# Shaping a nanobody against an archaeal winged helix-turn-helix protein

Target, a winged helix-turn-helix domain-containing protein from Archaea: MAEELKDRILKFLEDKRGQKFNIRAISKELGISYATCLKWVEVLIAENKIKVEDYGNIKLVWVEENERPSGEN

Starting nanobody (VHH): QVQLQESGGGLVQAGGSLRLSCAASGTISSINTMGWYRQAPGKERELVAGIINGEFLVYADSVKGRFTISRDNAKNTVYLQMNSLKPEDTAVYYCAVRLRYFSPGEGESFYWGQGTQVTVSS

The two are predicted to dock like this:
């Protein structure tokens, strides 16, 4: 299951909808390296499954409350 | 900011191939992700293939082994080679980029092309 970590990250964020996390916080919670966490977070962002505020040094990511359909707003 | 020009779509028989191109211009040094997305009628837009952080490749499971994303750095162009096409691949294909820096008051961090239709007949 090559993408098991991606699913764990998504599940963590879905369990905490609306709450923003930086990459290091997620990596610590799941016990995975910063680099691995960043890789799969970037994939989730590209897949449009999570939101991001990218300020260069820090990325804040989250899943919206009551997950909205694509194209809303 | 970023301007995207797609080309290469069209009608093709199942089993055939197409190559999509997307040329990027503007503030391209800030691009984190370049990729191809598709949207079939009544479905959500989905990632097909992407180049993340200039080097990491990602593919949707449904296209692995059939589609290849590549980049010509000299032309700032990304390509999607689509082989062994299936009717299920029929969709509008969009080129998109995500920028490294985003400020909520400064506009969108994702930029989208106009889309190119790919139709695969059985």
């Amino acid at each position: 299951m090559a993408e098991e970590l991606k699913d764990r990250i998504l599940k963590f964020l879905e369990d905490k909808r609306g709450q923003k996390f930086n990459i290091r916080a997620i990596s610590k919670e799941l016990g995975i390296s910063y680099a691995t966490c960043l890789k799969w977070v970037e994939v989730l962002i590209a897949e449009n499954k999570i939101k991001v505020e990218d300020y260069g040094n820090i990325k804040l990511v989250w899943v919206e409350e009551n997950e909205r359909p694509s194209g809303e707003n | 900011q970023v301007q995207l020009q797609e080309s290469g779509g069209g009608l093709v028989q199942a089993g055939g191939s197409l190559r999509l191109s997307c040329a990027a211009s503007g503030t391209i040094s800030s691009i984190n992700t370049m990729g191809w997305y598709r949207q079939a009628p009544g479905k959500e837009r989905e990632l097909v293939a992407g180049i993340i952080n200039g080097e990491f490749l990602v593919y949707a499971d449904s296209v692995k082994g059939r589609f290849t994303i590549s980049r010509d750095n000299a032309k700032n162009t990304v390509y999607l080679q689509m082989n062994s096409l299936k009717p299920e691949d029929t969709a509008v294909y969009y080129c998109a980029v995500r920028l490294r820096y985003f400020s909520p008051g400064e506009g969108e961090s994702f930029y989208w092309g106009q889309g190119t239709q790919v139709t695969v007949s059985s």

The site comprised a target helix, including Leu38 to Glu47, and the neighbouring strands and loop. At the start, the binder's CDR2 residues Ile52, Phe56 and Val58 gathered around target Val43, while its framework residues Tyr37 and Leu47 met target Ala46. In CDR3, binder Arg98 formed salt bridges with target Glu42 and Asp54. Numbering is sequential along each chain and follows no antibody scheme.

All structures and outcomes here are unverified predictions from a structural model, not measurements. Each trial was compared with the reference, the best design up to that point.

## Trial 1: I52F/V58H

With I52F/V58H in CDR2, predicted affinity rose sharply, and this design became the reference. Binder Phe52 kept isoleucine's contacts with target Glu42 and Val43 and added Ala46. Binder His58 reached target Trp40 as well as Val43, and binder Arg100 gained a hydrogen bond to the backbone of target Gly56. The larger rings probably covered the helix more fully, though neither can be credited alone.

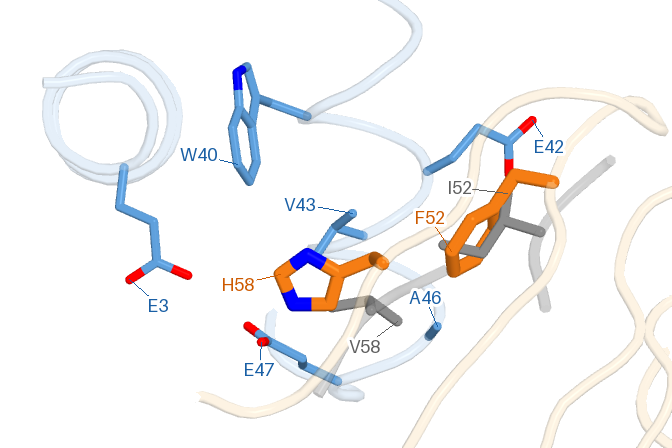
I52F/V58H near target Trp40, Glu42, Val43 and Ala46, with old side chains in gray, new ones in orange and target residues in blue. These views use one predicted model apiece and draw its polar contacts as dashes; only those that persist from model to model count as bonds in the text.

## Trial 2: N32G/R98I

N32G/R98I was expected to reduce affinity greatly. In the reference, binder Asn32 in CDR1 hydrogen-bonded to target Glu42, and binder Arg98 paired with target Glu42 and Asp54. Neither glycine nor isoleucine can supply such side-chain interactions, which may explain why the variant could not be placed reliably on the target.

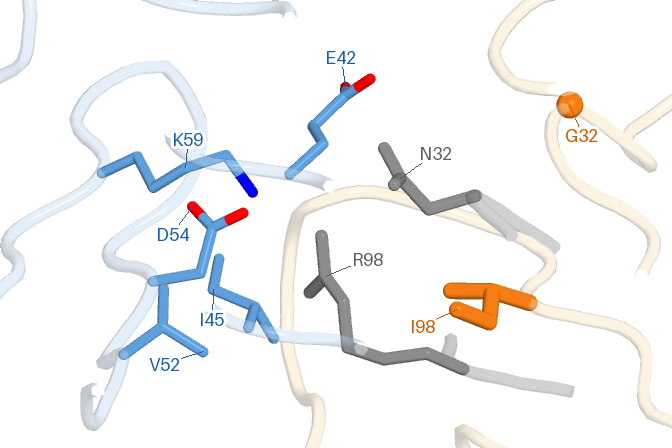
N32G/R98I with target Glu42, Ile45, Val52, Asp54 and Lys59.

## Trial 3: Y101S/G107L

Predicted affinity fell with Y101S/G107L in CDR3. Binder Ser101 kept tyrosine's backbone hydrogen bond to target Asp54, and binder position 107 had no consistent target contact before or after. These contacts did not explain the decline.

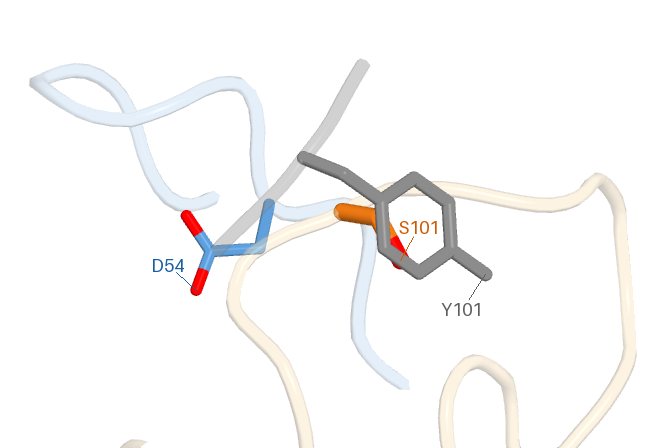
Y101S beside target Asp54.

## Trial 4: F52K

F52K lowered predicted affinity steeply. Binder Phe52 had rested against target Glu42, Val43 and Ala46, whereas the lysine variant had no dependable binding geometry. Despite the nearby glutamate, a flexible, charged side chain seemed poorly suited to this largely nonpolar patch.

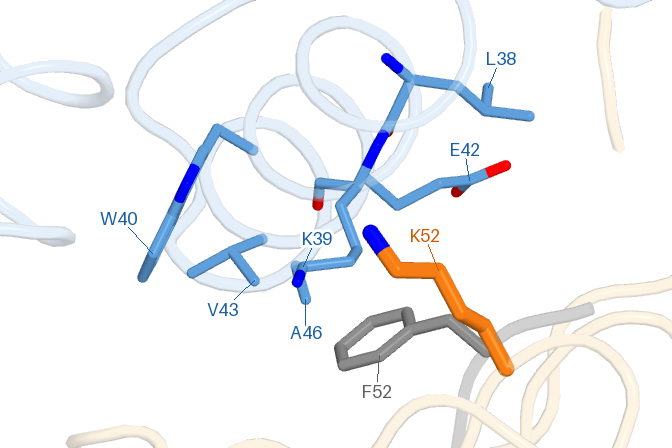
F52K laid onto the reference pose, with target residues including Glu42, Val43 and Ala46.

## Trial 5: F56L/R100N

The pair F56L/R100N was expected to reduce affinity. Binder Leu56 touched target Leu38 in addition to Lys39, but binder Asn100 lost arginine's hydrogen bond to target Gly56 and only grazed Asp54. The backbone bond between binder Tyr101 and target Asp54 also disappeared. A looser CDR3 may have outweighed the added helix contact.

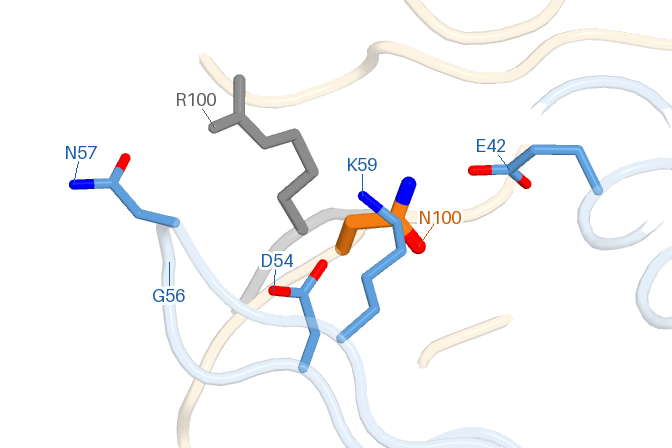
R100N near target Asp54, Gly56, Asn57 and Lys59.

## Trial 6: H58V/G105S

After H58V/G105S, predicted affinity dropped markedly. Binder His58 had lain against target Trp40 and Val43, while Gly105 in CDR3 had no lasting contact. The variant yielded no trustworthy pose. Losing the histidine ring was a plausible cause, although that substitution was not isolated.

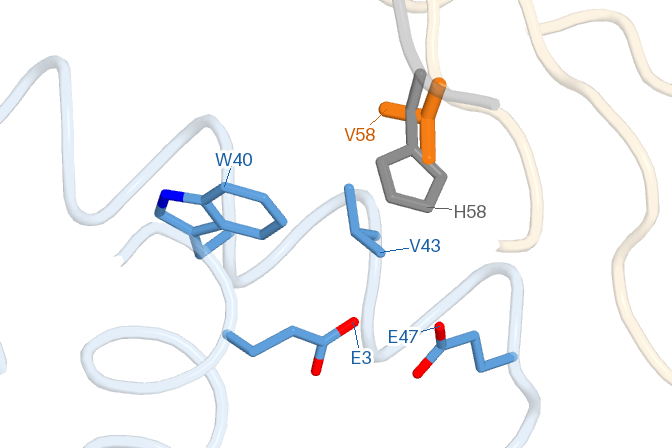
H58V with target Glu3, Trp40, Val43 and Glu47.

## Trial 7: F102S

F102S was expected to enhance affinity and was carried forward into the reference. Binder Phe102 had only brushed target Asp54 in the previous reference, whereas Ser102 formed a backbone-to-backbone hydrogen bond with it. Since this bond used the main chain, the small side chain probably helped indirectly, letting CDR3 settle against the target strand.

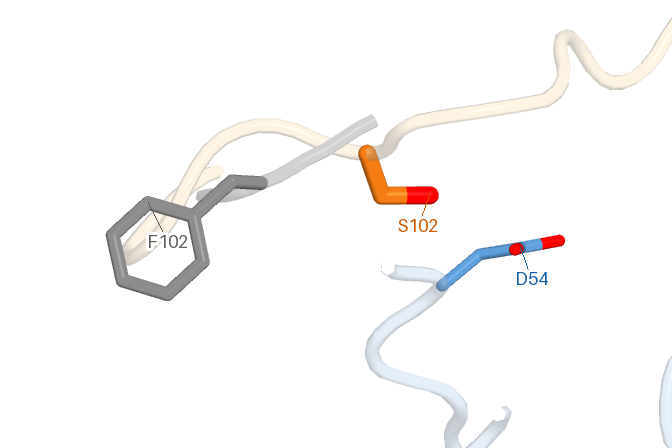
F102S beside target Asp54, with the old binder laid onto the new pose.

## Trial 8: L99G

L99G brought a large fall in predicted affinity. Both leucine and glycine made only marginal contact with target Asp54, but three binder residues lost contacts elsewhere: Asn32 with target Lys59, Phe56 with target Glu42, and Arg98 with target Val52. Leucine may have supported a CDR3 shape that flexible glycine could not hold.

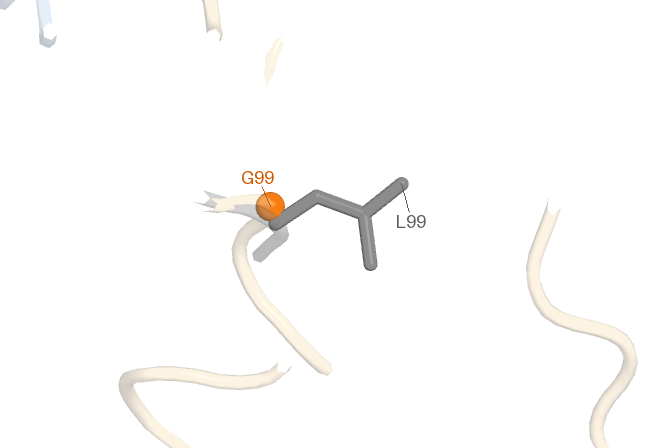
L99G, with no target residue close enough to be drawn.

## Trial 9: L99D/S102R

Predicted affinity fell sharply with L99D/S102R. Binder Asp99 made no stable target contact, and binder Arg102 lost serine's backbone bond to target Asp54. Binder Phe56 gained helix contacts, but binder Asn32 and Asn53 lost their hydrogen bonds to target Glu42. Either new charged side chain could have disturbed the loop's fit.

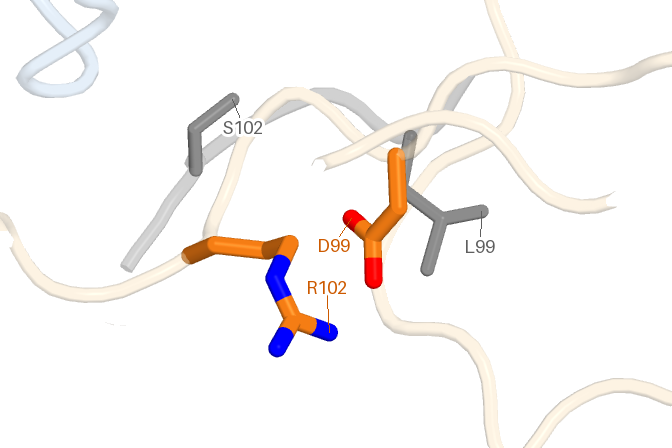
L99D/S102R, with the old binder laid onto the new pose and no target residue near enough to draw.

## Trial 10: S102H

S102H was expected to reduce affinity. Binder His102 lay against target Glu53 and Asp54 but lacked serine's backbone hydrogen bond. As with phenylalanine, a ring here appeared less useful than a close main-chain approach.

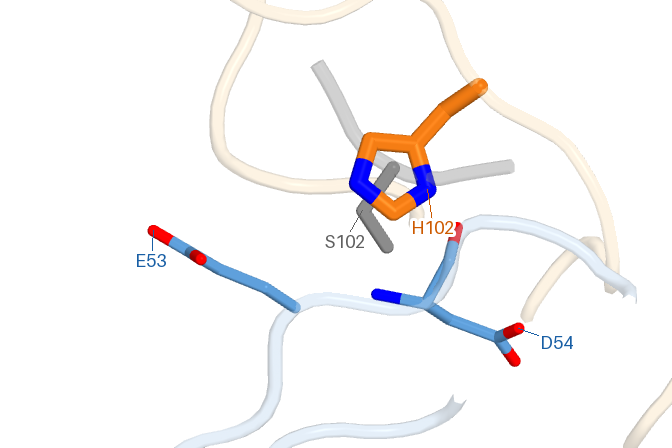
S102H beside target Glu53 and Asp54.

## Trial 11: R98K

With R98K, predicted affinity fell substantially. Binder Lys98 kept the salt bridge to target Glu42 but lost the one to Asp54, along with the Val52 contact. The pose shifted, and binder Asn32 and Asn53 lost their hydrogen bonds to the target. Charge alone seemed insufficient: arginine's broad guanidinium group can span two carboxylates more readily than lysine's single amino group.

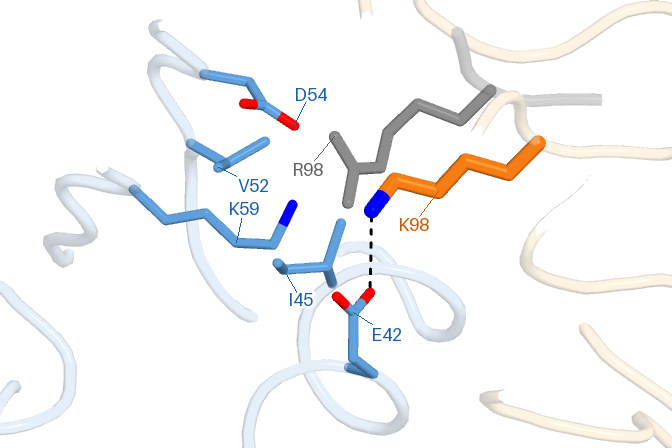
R98K with target Glu42, Ile45, Val52, Asp54 and Lys59.

## Trial 12: N32D/T33N

The CDR1 substitutions N32D/T33N lowered predicted affinity. Binder Asn33 gained a hydrogen bond to target Glu42, which threonine had scarcely reached. However, binder Asp32 lost asparagine's bonds to target Glu42 and Lys59 and brought a negative charge near target Asp54. Replacing a hydrogen-bond donor with an acid probably suited this acidic neighbourhood poorly.

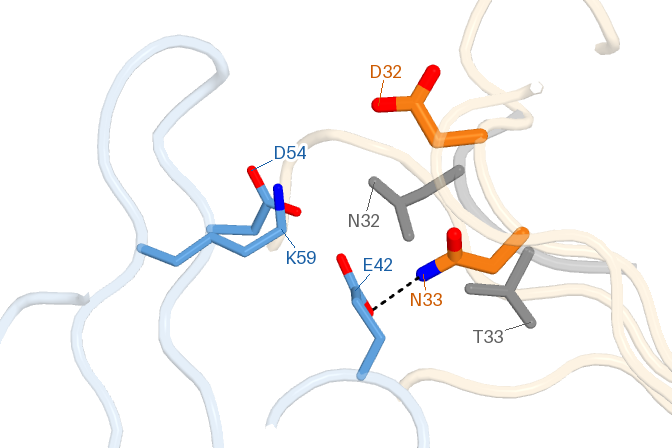
N32D/T33N near target Glu42, Asp54 and Lys59.

## Trial 13: N32S/F56L

N32S/F56L was expected to reduce affinity strongly. Neither new residue held a consistent target contact, so binder position 32 lost both hydrogen bonds, and position 56 left target Lys39 and Glu42. Binder Leu57 now met the helix, while binder Phe52 lost target Val43 and Ala46. This suggested a rearranged interface, to which either substitution may have contributed.

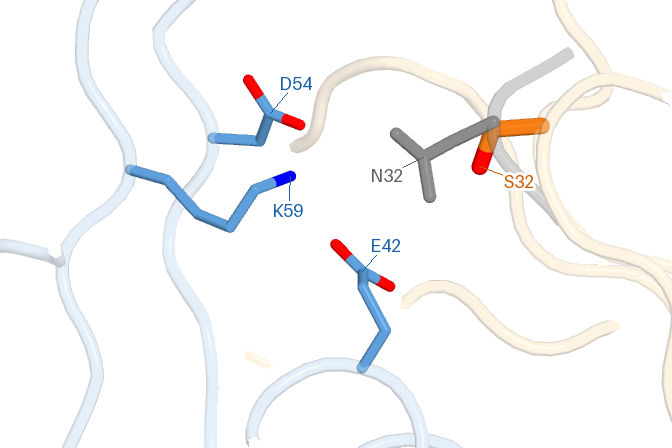
N32S with target Glu42, Asp54 and Lys59.

## Trial 14: F56M/G105S

Predicted affinity rose with F56M/G105S, and both substitutions entered the reference. Binder Met56 contacted target Leu38 and Lys39, where phenylalanine had met Lys39 and Glu42. Binder Asn53 also gained a hydrogen bond to target Lys59. Flexible methionine may have fitted the helix better. Binder Ser105, like glycine, had no persistent target contact, but an effect on loop shape could not be excluded.

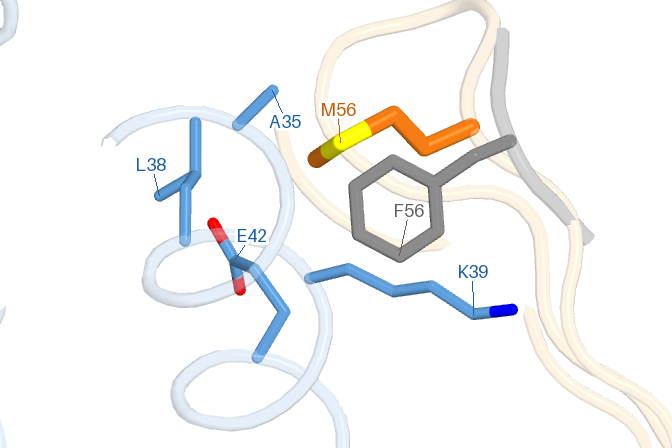
F56M near target Ala35, Leu38, Lys39 and Glu42.

## Trial 15: L57W/S102N

L57W/S102N led to a fall in predicted affinity. Binder Trp57, like leucine, only skimmed target Lys39. Binder Asn102 hydrogen-bonded to the backbone of target Val52 and Asp54, replacing serine's main-chain pairing, and binder Asn53 lost its bond to target Lys59. The new bonds may not have compensated for those lost.

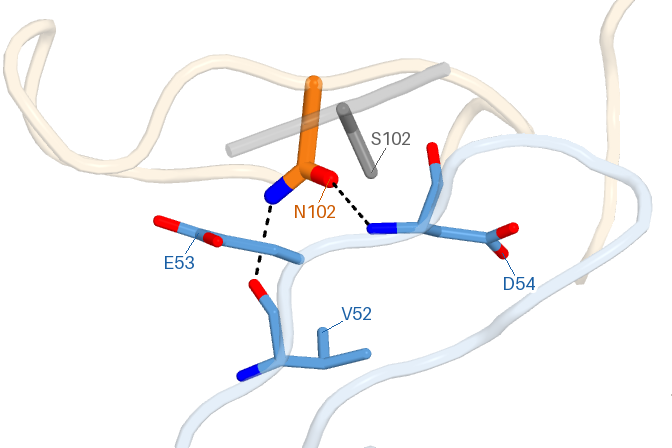
S102N beside target Val52, Glu53 and Asp54.

## Trial 16: N32S/T33F

N32S/T33F was expected to reduce affinity by a wide margin. Binder Phe33 reached target Ala46, but binder Ser32 lost asparagine's bonds to target Glu42 and Lys59. Binder Leu47, Asn53 and Met56 each lost a contact too. Serine was probably too short to bridge those partners, and the bulky ring may have displaced neighbouring residues.

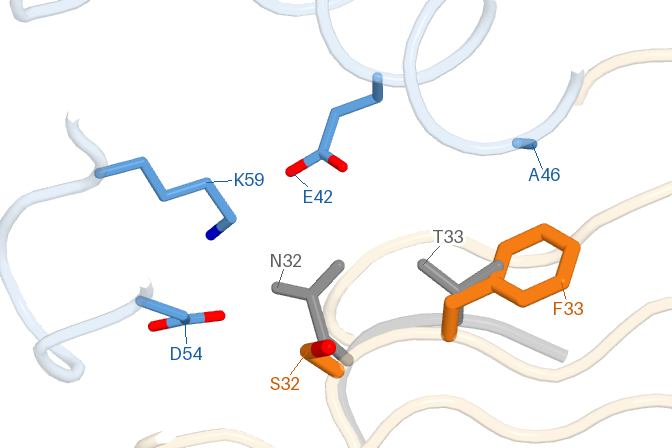
N32S/T33F with target Glu42, Ala46, Asp54 and Lys59.

## The final design: I52F/F56M/V58H/F102S/G105S

The best design came from trial 14, with a confidently modelled interface and predicted affinity far above that of the starting nanobody.

Final sequence: QVQLQESGGGLVQAGGSLRLSCAASGTISSINTMGWYRQAPGKERELVAGIFNGEMLHYADSVKGRFTISRDNAKNTVYLQMNSLKPEDTAVYYCAVRLRYSSPSEGESFYWGQGTQVTVSS

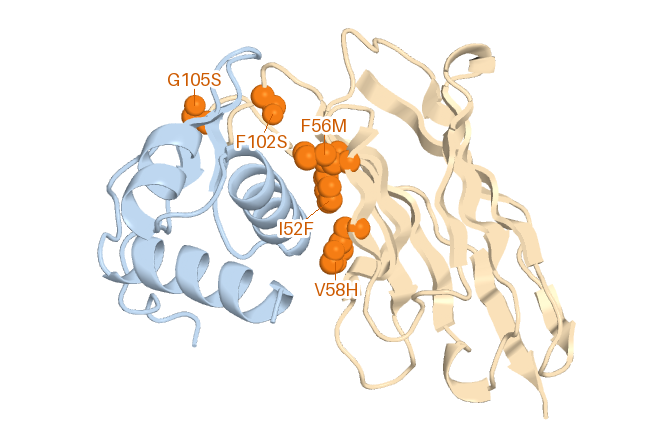
The final complex, with the target in pale blue, the binder in pale orange and side chains that differ from the start as orange spheres.

## What this target wants from a binder

Along the target helix, the predictions favored broad packing: rings at binder positions 52 and 58 around target Val43, and flexible, nonpolar Met56 against target Leu38 and Lys39. Binder Tyr37, Leu47 and Phe110 also surrounded target Ala46, but were never varied.

At the charged cluster of target Glu42, Asp54 and Lys59, they favored side chains able to engage two partners. Binder Arg98 bridged both acids, while the amides of binder Asn32 and Asn53 each linked target Glu42 and Lys59. Along the target strand, they favored backbone pairing through binder Tyr101 and a small Ser102, with Leu99 retained, probably as loop support.

In the binder, the predictions argued against lysine at 52 or 98, glycine at 99 and bulky residues at 102. Replacing Asn32 was also consistently unfavorable, although it was only tested alongside other substitutions.